# Designing a nanobody against a peptidyl-prolyl cis-trans isomerase

The target is a peptidyl-prolyl cis-trans isomerase, an enzyme that speeds rotation about the peptide bond preceding proline. The site is an aromatic-rich hydrophobic patch, bordered by a strand and several loops.

Target sequence: MNGMKVETLKQGSGEESKNGDTVNVHYTGTLEDGTKFDSSVDRNQPFSFTLGAGQVIKGWDLGVLGMKIGEKRKLTIPSDLGYGSTGTPGGPIPPNATLIFEVELLGINN

Starting nanobody: QVQLVETGGGLVQPGGSLRLSCTASGFSVSKNEMTWYRQAPGKQRELVAVINALDGSTNYTDSVRGRFTISRDNTKNMVYLQMNSLKPEDTAVYYCNVPLSPSWGQGTQVTVSS

The predicted pose of the binder on its target:
Amino acid sequence: MNGMKVETLKQGSGEESKNGDTVNVHYTGTLEDGTKFDSSVDRNQPFSFTLGAGQVIKGWDLGVLGMKIGEKRKLTIPSDLGYGSTGTPGGPIPPNATLIFEVELLGINN
Amino acid sequence: QVQLVETGGGLVQPGGSLRLSCTASGFSVSKNEMTWYRQAPGKQRELVAVINALDGSTNYTDSVRGRFTISRDNTKNMVYLQMNSLKPEDTAVYYCNVPLSPSWGQGTQVTVSS
Repeated sequence: MNGMKVETLKQGSGEESKNGDTVNVHYTGTLEDGTKFDSSVDRNQPFSFTLGAGQVIKGWDLGVLGMKIGEKRKLTIPSDLGYGSTGTPGGPIPPNATLIFEVELLGINN
Repeated sequence: QVQLVETGGGLVQPGGSLRLSCTASGFSVSKNEMTWYRQAPGKQRELVAVINALDGSTNYTDSVRGRFTISRDNTKNMVYLQMNSLKPEDTAVYYCNVPLSPSWGQGTQVTVSS
């Protein structure tokens, strides 16, 4: 079931990210009630990961795919594509949480 | 398939040392921020140490500062946690991971007891 919302907040240009790319992003993640649980912006350090590798939650592999450099998206990720009924035991994500991310693509390093 | 496998845990006396290893496959540790976490029984999982993807700088939670060192070997695709001057309160299952990971490995048990 793919109930994820993807909203373009800012258009980008140039090449699109593809599975297998190393992508550089800034992101801020919140719960539905507005509680921030993570942010690369707060660390002042872009987050890099390999797209499409299952290294991050499924909603991210789906939602970051196809972004252009400079593009900003709002991802509303249902728990099926996030941390499911488990959440992150011992961490900030409760069971069955919908996650809201603002993600800006800063670069594609292949 | 992305995998992270933690090893090197064990039973050690207070004041002792252990070196934990994290073997990564399916992605490059050199291109990802890597973090060690730990979870003691009945407590929340906590961040222990982080190594920055870009410049290799490190940061630590206050309770381990000066005793633990995170490092990586990009050629072996491994991350390490050197733990010195171990205390009973360091007893926990230790995990390595990346931000936003969908799952956790089994971890490696560290037990500090006389």

At the start, the binder's CDR3 loop places L100 against target Y27, V56, W60 and F101. CDR1 meets target R43, F49 and Q55, while CDR2 touches target Q45. Numbering runs sequentially along each chain and follows no antibody scheme.

Each candidate is made from, and compared with, the best design so far, called the baseline. Every structure, gain, loss and tie here is computed rather than measured.

## 1. E33→D and P102→R

What happens when CDR1 takes E33→D and CDR3 takes P102→R?

Result: The candidate is more likely to bind, by the model, and becomes the baseline. Binder position 33 gives up a salt bridge with target R43, and the shorter aspartate lies against target F47 and S48, hydrogen bonding to the S48 backbone. Binder R102 keeps contact with target I57, trades V56 for Y83 and bonds to the G82 backbone, despite the like charge of target K58 nearby. Neither edit can be credited alone.

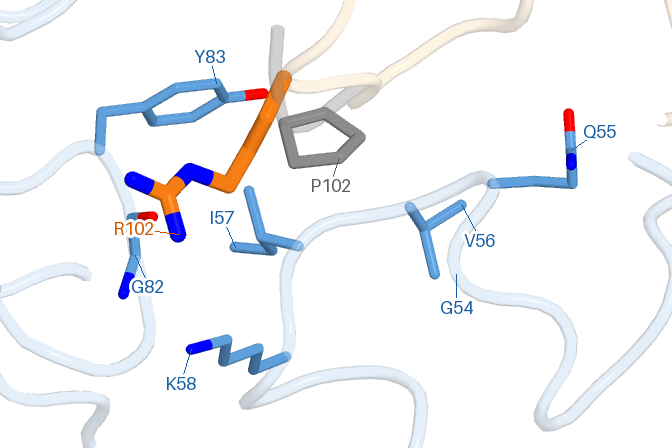
P102→R is shown with the old side chain in gray, the new one in orange and target residues, including I57, K58, G82 and Y83, in blue. Throughout, dashed lines are the polar contacts of just the one model drawn; the text counts only contacts that most of the models share.

## 2. D33→N

How does D33→N, which removes a charge from CDR1, fare?

Result: The model finds it less likely to bind, so D33 stays. Asparagine keeps the contacts with target F47 and S48 and adds a hydrogen bond to the P46 backbone, but binder V98 and L100 lose contact with target F47. The short, charged aspartate may seat the whole binder better.

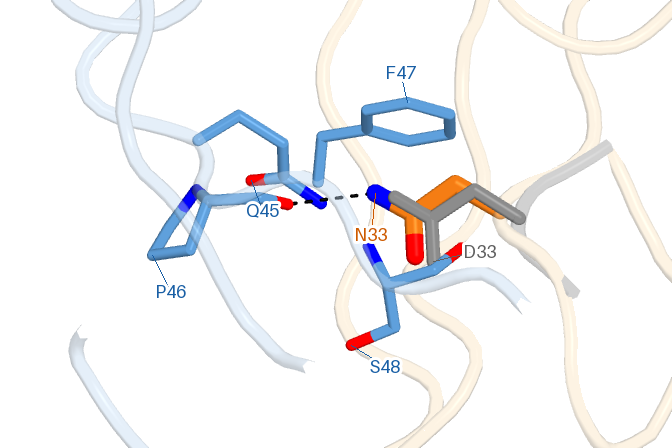
D33→N is shown beside target P46, F47 and S48.

## 3. N59→H

What does N59→H do in CDR2?

Result: Binding becomes more likely in the model, and H59 joins the baseline. The asparagine's hydrogen bond to the backbone of target R43 gives way to packing against that residue. A flat ring may suit the arginine's surface better than a small amide does.

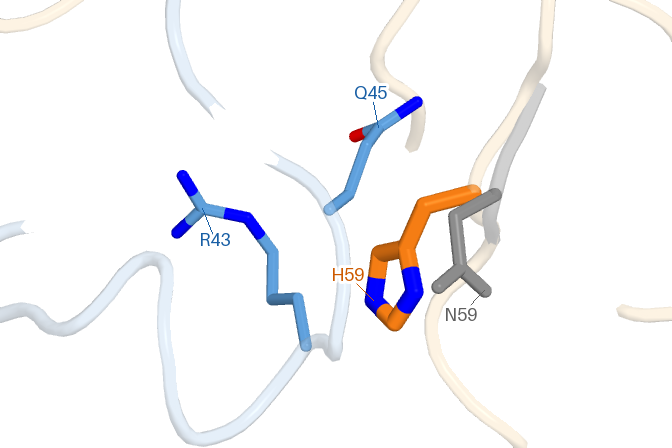
N59→H appears with target R43 and Q45.

## 4. L100→I

How does the isomer swap L100→I play out in CDR3?

Result: This candidate is far less likely to bind, by the model, and L100 is kept. Isoleucine still reaches target Y27, V56, W60 and F101, but contact with F47 and a backbone hydrogen bond to target Y83 are lost. Branching next to the backbone probably fits this patch poorly, even with similar hydrophobicity.

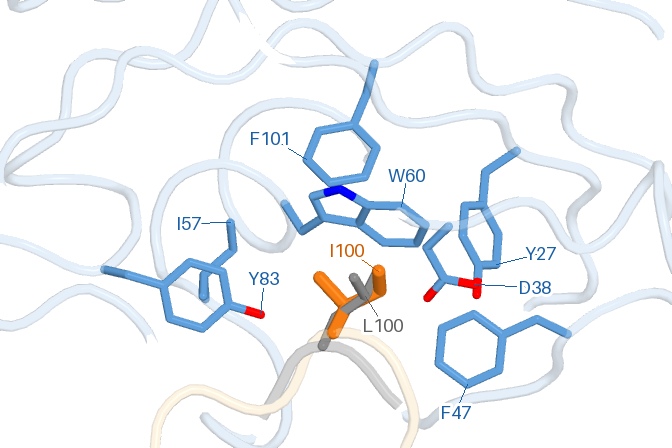
L100→I sits among target Y27, F47, W60, Y83 and F101.

## 5. D33→E and S101→D

What follows from pairing D33→E in CDR1 with S101→D in CDR3?

Result: The model rates the pair far less likely to bind, and neither is kept. In the baseline, binder D33 bonds to the backbone of target S48, and binder S101 to that of target Q55. The candidate cannot be placed reliably, so its contacts are unknown. The starting design accommodates E33, which casts suspicion on D101 without isolating it.

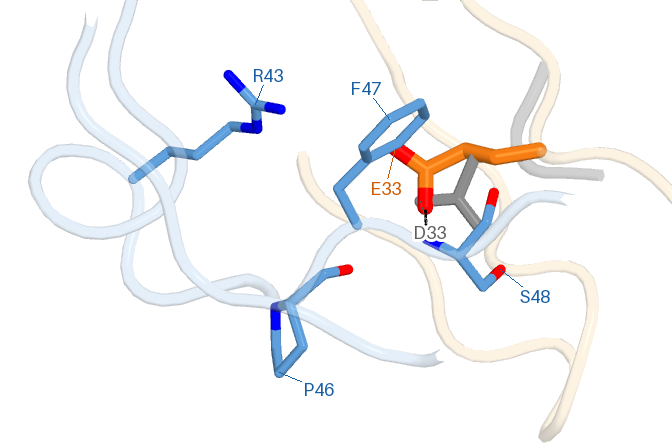
D33→E is drawn near target R43, F47 and S48.

## 6. L54→F and P99→V

How do L54→F in CDR2 and P99→V in CDR3 work together?

Result: Predicted binding is far less likely, so the baseline stands. Binder F54 spreads beyond the leucine's contacts onto target T22, V23, G107 and I108. Binder V99 keeps target F47 and gains Y27, which binder L100 no longer touches. Losing proline's rigidity may unsettle CDR3, or the larger ring may shift the binder. Either way, broader contact does not guarantee a better design.

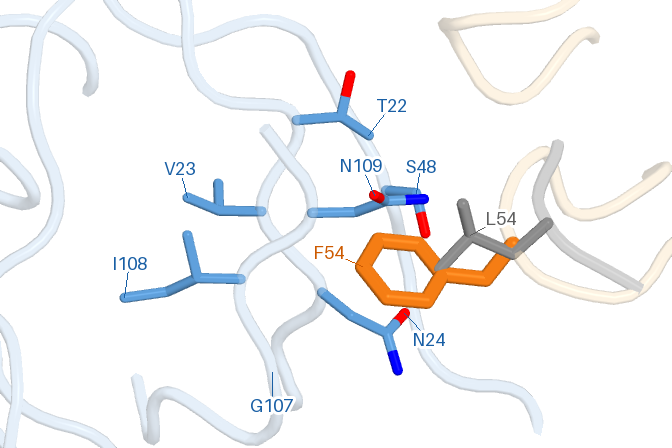
L54→F faces target T22, N24, S48 and N109.

## 7. R102→Y

What is the effect of an aromatic ring in CDR3, through R102→Y?

Result: By the model, the design is less likely to bind, and R102 remains. Tyrosine rests against target Y83 but loses both I57 and the hydrogen bond to the G82 backbone. Arginine's flexible reach seems better suited to spanning this surface.

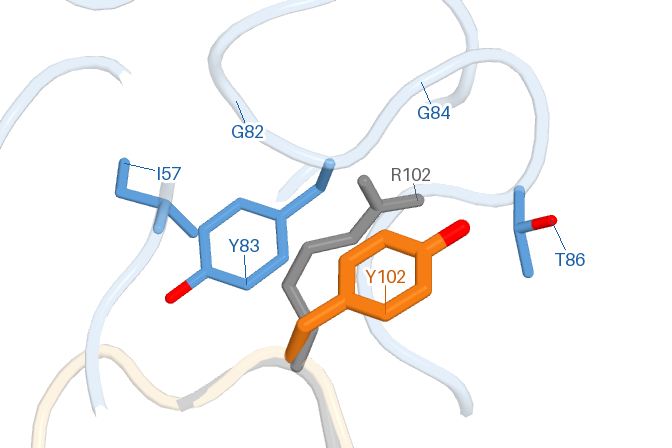
R102→Y is shown with target I57, G82 and Y83.

## 8. S57→R

What comes of placing a long, positive side chain in CDR2 with S57→R?

Result: The edit makes binding more likely in the model and is carried forward. Both residues use their backbone to hydrogen bond with target Q45, so that contact does not explain the gain. The benefit may be indirect, since binder N52 gains a hydrogen bond to target S48, and binder L54 and H59 now touch target T22 and Q45, respectively.

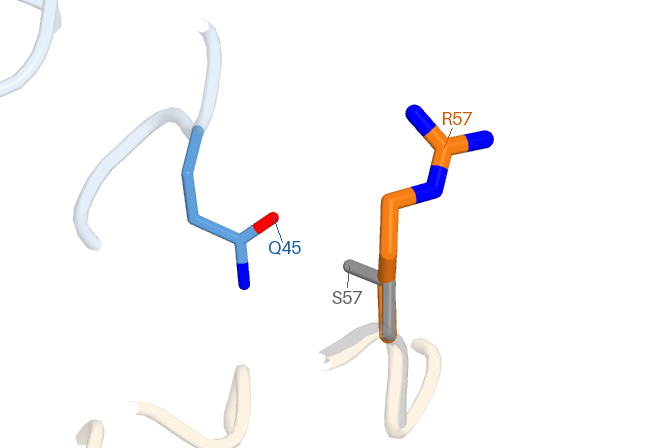
S57→R appears next to target Q45.

## 9. P99→S and S101→Y

How does CDR3 respond to P99→S with S101→Y?

Result: The candidate is far less likely to bind, by the model, and both edits are dropped. In the baseline, binder P99 rests on target F47, while binder S101 only grazes target Q55, V56 and Y83. No dependable arrangement emerges for the edited complex. Added flexibility at 99, added bulk at 101, or both could be responsible.

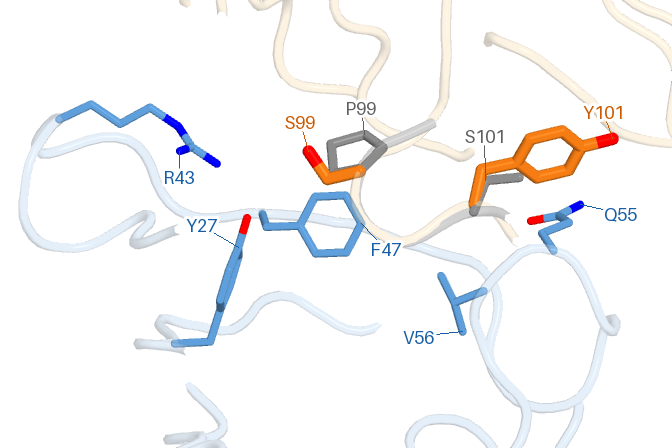
P99→S and S101→Y are drawn with target Y27, F47, Q55 and V56.

## 10. F27→T

What happens when F27→T replaces a CDR1 ring with a small polar group?

Result: The model judges it more likely to bind, and T27 enters the baseline. Packing against target Q55 becomes a hydrogen bond, and the backbone of binder G26 also bonds to Q55. The glutamine's amide plausibly prefers polar partners here.

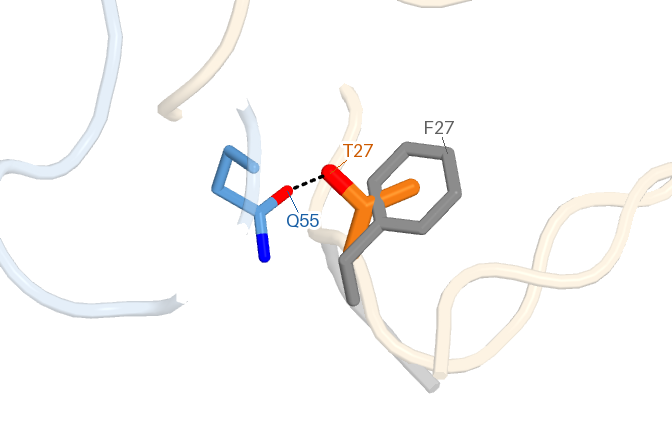
F27→T is shown beside target Q55.

## 11. K31→R

How does K31→R, exchanging one positive CDR1 residue for another, compare?

Result: It is about as likely to bind as the baseline, by the model, so K31 stays. Lysine only brushes target T22, S48, F49 and T50, whereas arginine hydrogen bonds to T22 and the G20 backbone. Such bonds may merely repay the cost of shedding water and ordering a long side chain.

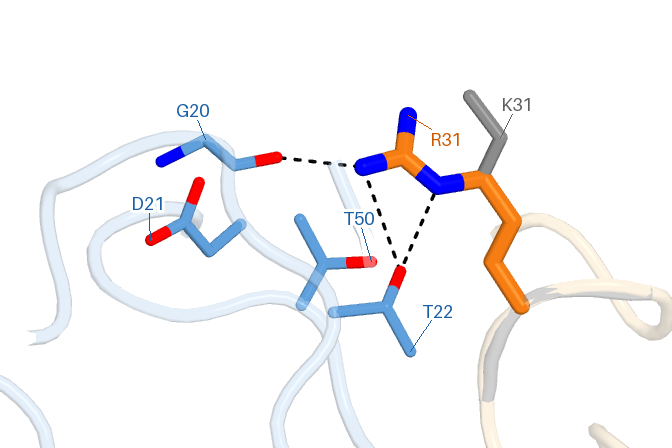
K31→R lies near target G20, T22 and T50.

## 12. N32→S

What does shortening a polar CDR1 side chain with N32→S do?

Result: Binding is less likely in the model, and N32 is retained. Asparagine lies against target F49 and Q55 and hydrogen bonds to T50 and Q55. Serine keeps only the F49 contact, probably because it is too short to bridge these partners.

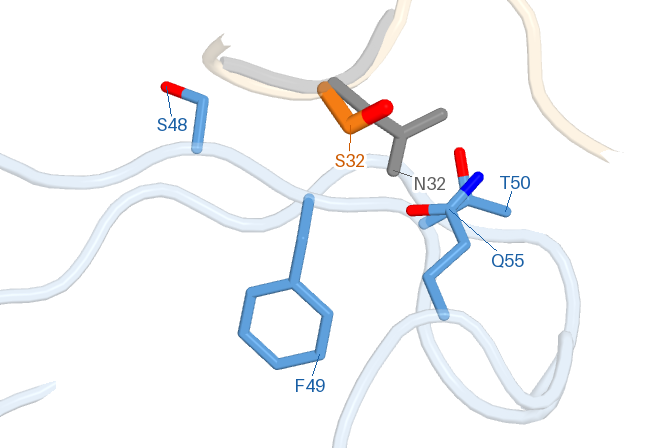
N32→S appears with target F49, T50 and Q55.

## 13. R57→Y

How does R57→Y fare in CDR2?

Result: The model makes this candidate less likely to bind, leaving R57 in place. In the current baseline, the arginine side chain hydrogen bonds to target Q45 and the N44 backbone. Tyrosine keeps its own backbone's bond to Q45, but its side chain only packs there. This polar target loop appears to favor a long hydrogen bond donor.

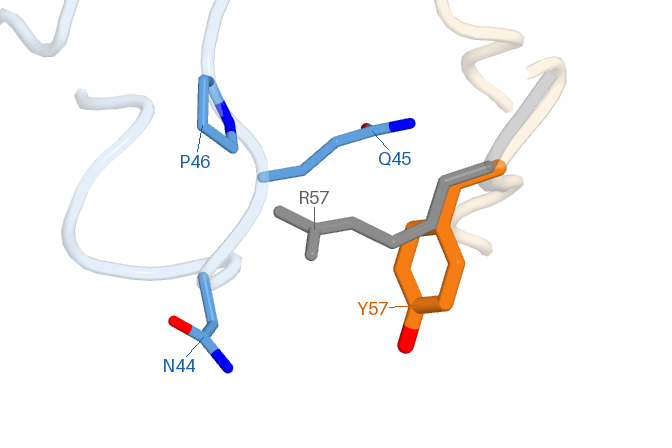
R57→Y is drawn alongside target N44, Q45 and P46.

## 14. D33→M

What if D33→M makes this CDR1 position hydrophobic?

Result: The design becomes far less likely to bind, by the model, and D33 stays. Methionine preserves contact with target F47 and backbone pairing with S48, but loses the packing and side-chain hydrogen bond there. Binder N52 also loses its bond to target S48. Since asparagine keeps the side-chain bond and costs less, a short polar group seems important.

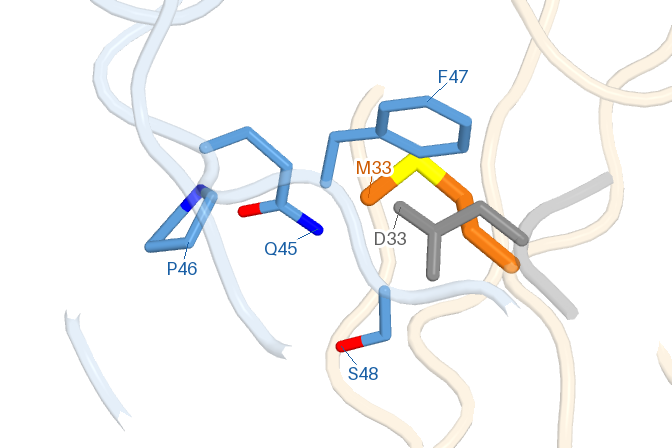
D33→M is shown against target P46, F47 and S48.

## 15. T27→F and R102→F

What do two phenylalanines bring, through T27→F in CDR1 and R102→F in CDR3?

Result: Together they make modelled binding far less likely, and neither is adopted. Binder F27 returns to packing on target Q55, and the hydrogen bonds from binder positions 26 and 27 vanish. Binder F102 touches target I57 and Y83, as arginine does. Candidates 7 and 10 suggest that both edits contribute, though their shares are unknown.

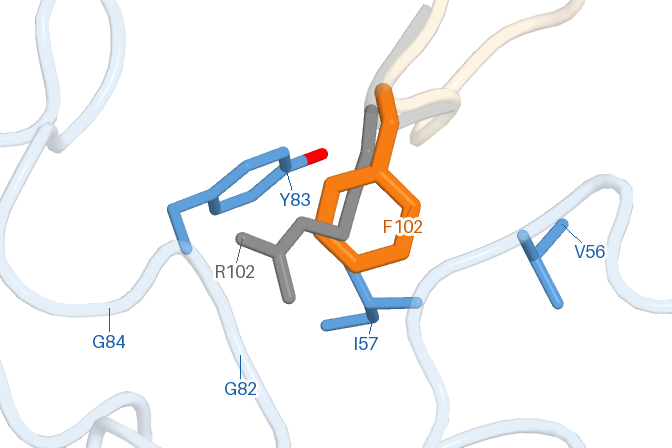
R102→F appears near target I57, G82 and Y83.

## 16. S101→I

How does S101→I, a branched hydrophobic edit in CDR3, turn out?

Result: It is far less likely to bind, according to the model, so S101 remains. Serine makes only light contact, and isoleucine gains a backbone hydrogen bond to target Y83. However, binder L100 loses target Y27, and binder G26 and Q44 lose target Q55 and P92, respectively. The extra bulk may displace the binder.

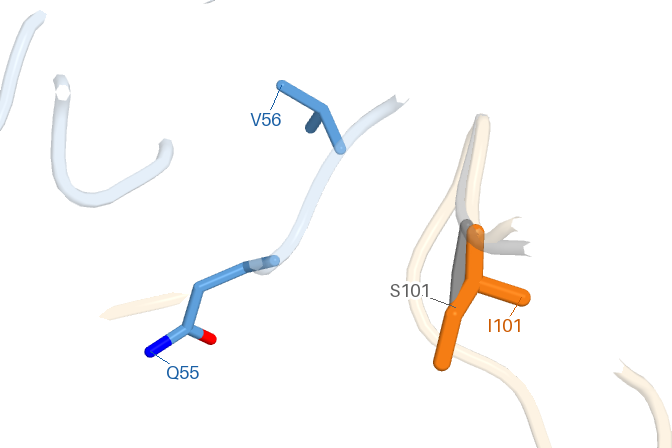
S101→I is shown with target Q55 and V56.

## 17. R57→K and S101→E

What happens with R57→K in CDR2 and S101→E in CDR3?

Result: The model finds the pair far less likely to bind, and the baseline holds. Lysine keeps the positive charge and the backbone bond to target Q45, but lacks arginine's side-chain bonds to target N44 and Q45. Glutamate only skims target G54, Q55 and Y83, while binder V98 and W104 lose target F47 and P89, respectively. Either edit could account for the loss.

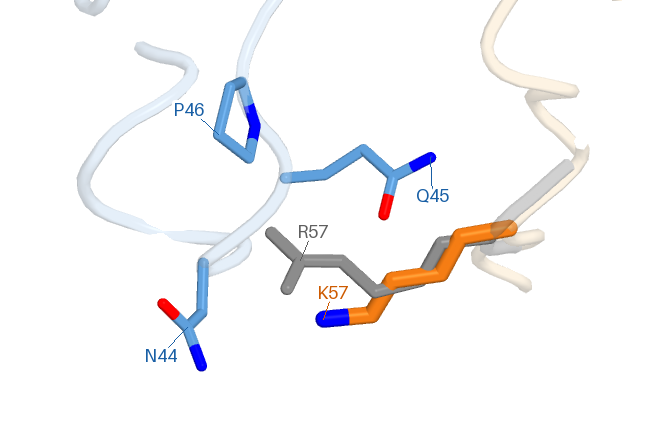
R57→K is drawn beside target N44, Q45 and P46.

## The final design

Candidate 10 is the best overall, carrying F27→T, E33→D, S57→R, N59→H and P102→R. By the model, it is far more likely to bind than the starting nanobody, and its interface is predicted with confidence.

Final sequence: QVQLVETGGGLVQPGGSLRLSCTASGTSVSKNDMTWYRQAPGKQRELVAVINALDGRTHYTDSVRGRFTISRDNTKNMVYLQMNSLKPEDTAVYYCNVPLSRSWGQGTQVTVSS

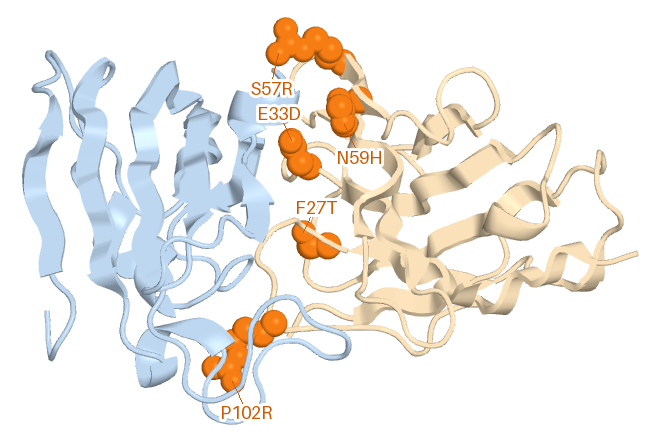
The whole final complex shows the target in pale blue and the binder in pale orange, with side chains that differ from the start as orange spheres.

## What this target wants from a binder

In CDR3, the predictions favor leucine at binder position 100, set against target Y27, F47, V56, W60 and F101. Even isoleucine is a poor substitute. They also favor a small serine at 101, since every candidate replacing it fares far worse, although only S101→I tests this alone. Proline is the safer choice at 99, on evidence from paired edits only. At 102, arginine is preferred to an aromatic ring across target I57 and Y83.

In CDR1, the predictions favor compact polar side chains: T27 for target Q55, N32 for target T50 and Q55, and D33 for the backbone of target S48. In CDR2, they favor the reach and hydrogen bonding of R57 and the ring of H59 along target R43 to Q45.

The predictions argue against adding bulk or negative charge at binder position 101, shortening N32, or placing large hydrophobic or aromatic groups at 27, 33 and 57. They also caution against accepting an edit for its new contacts without checking what the rest of the binder loses.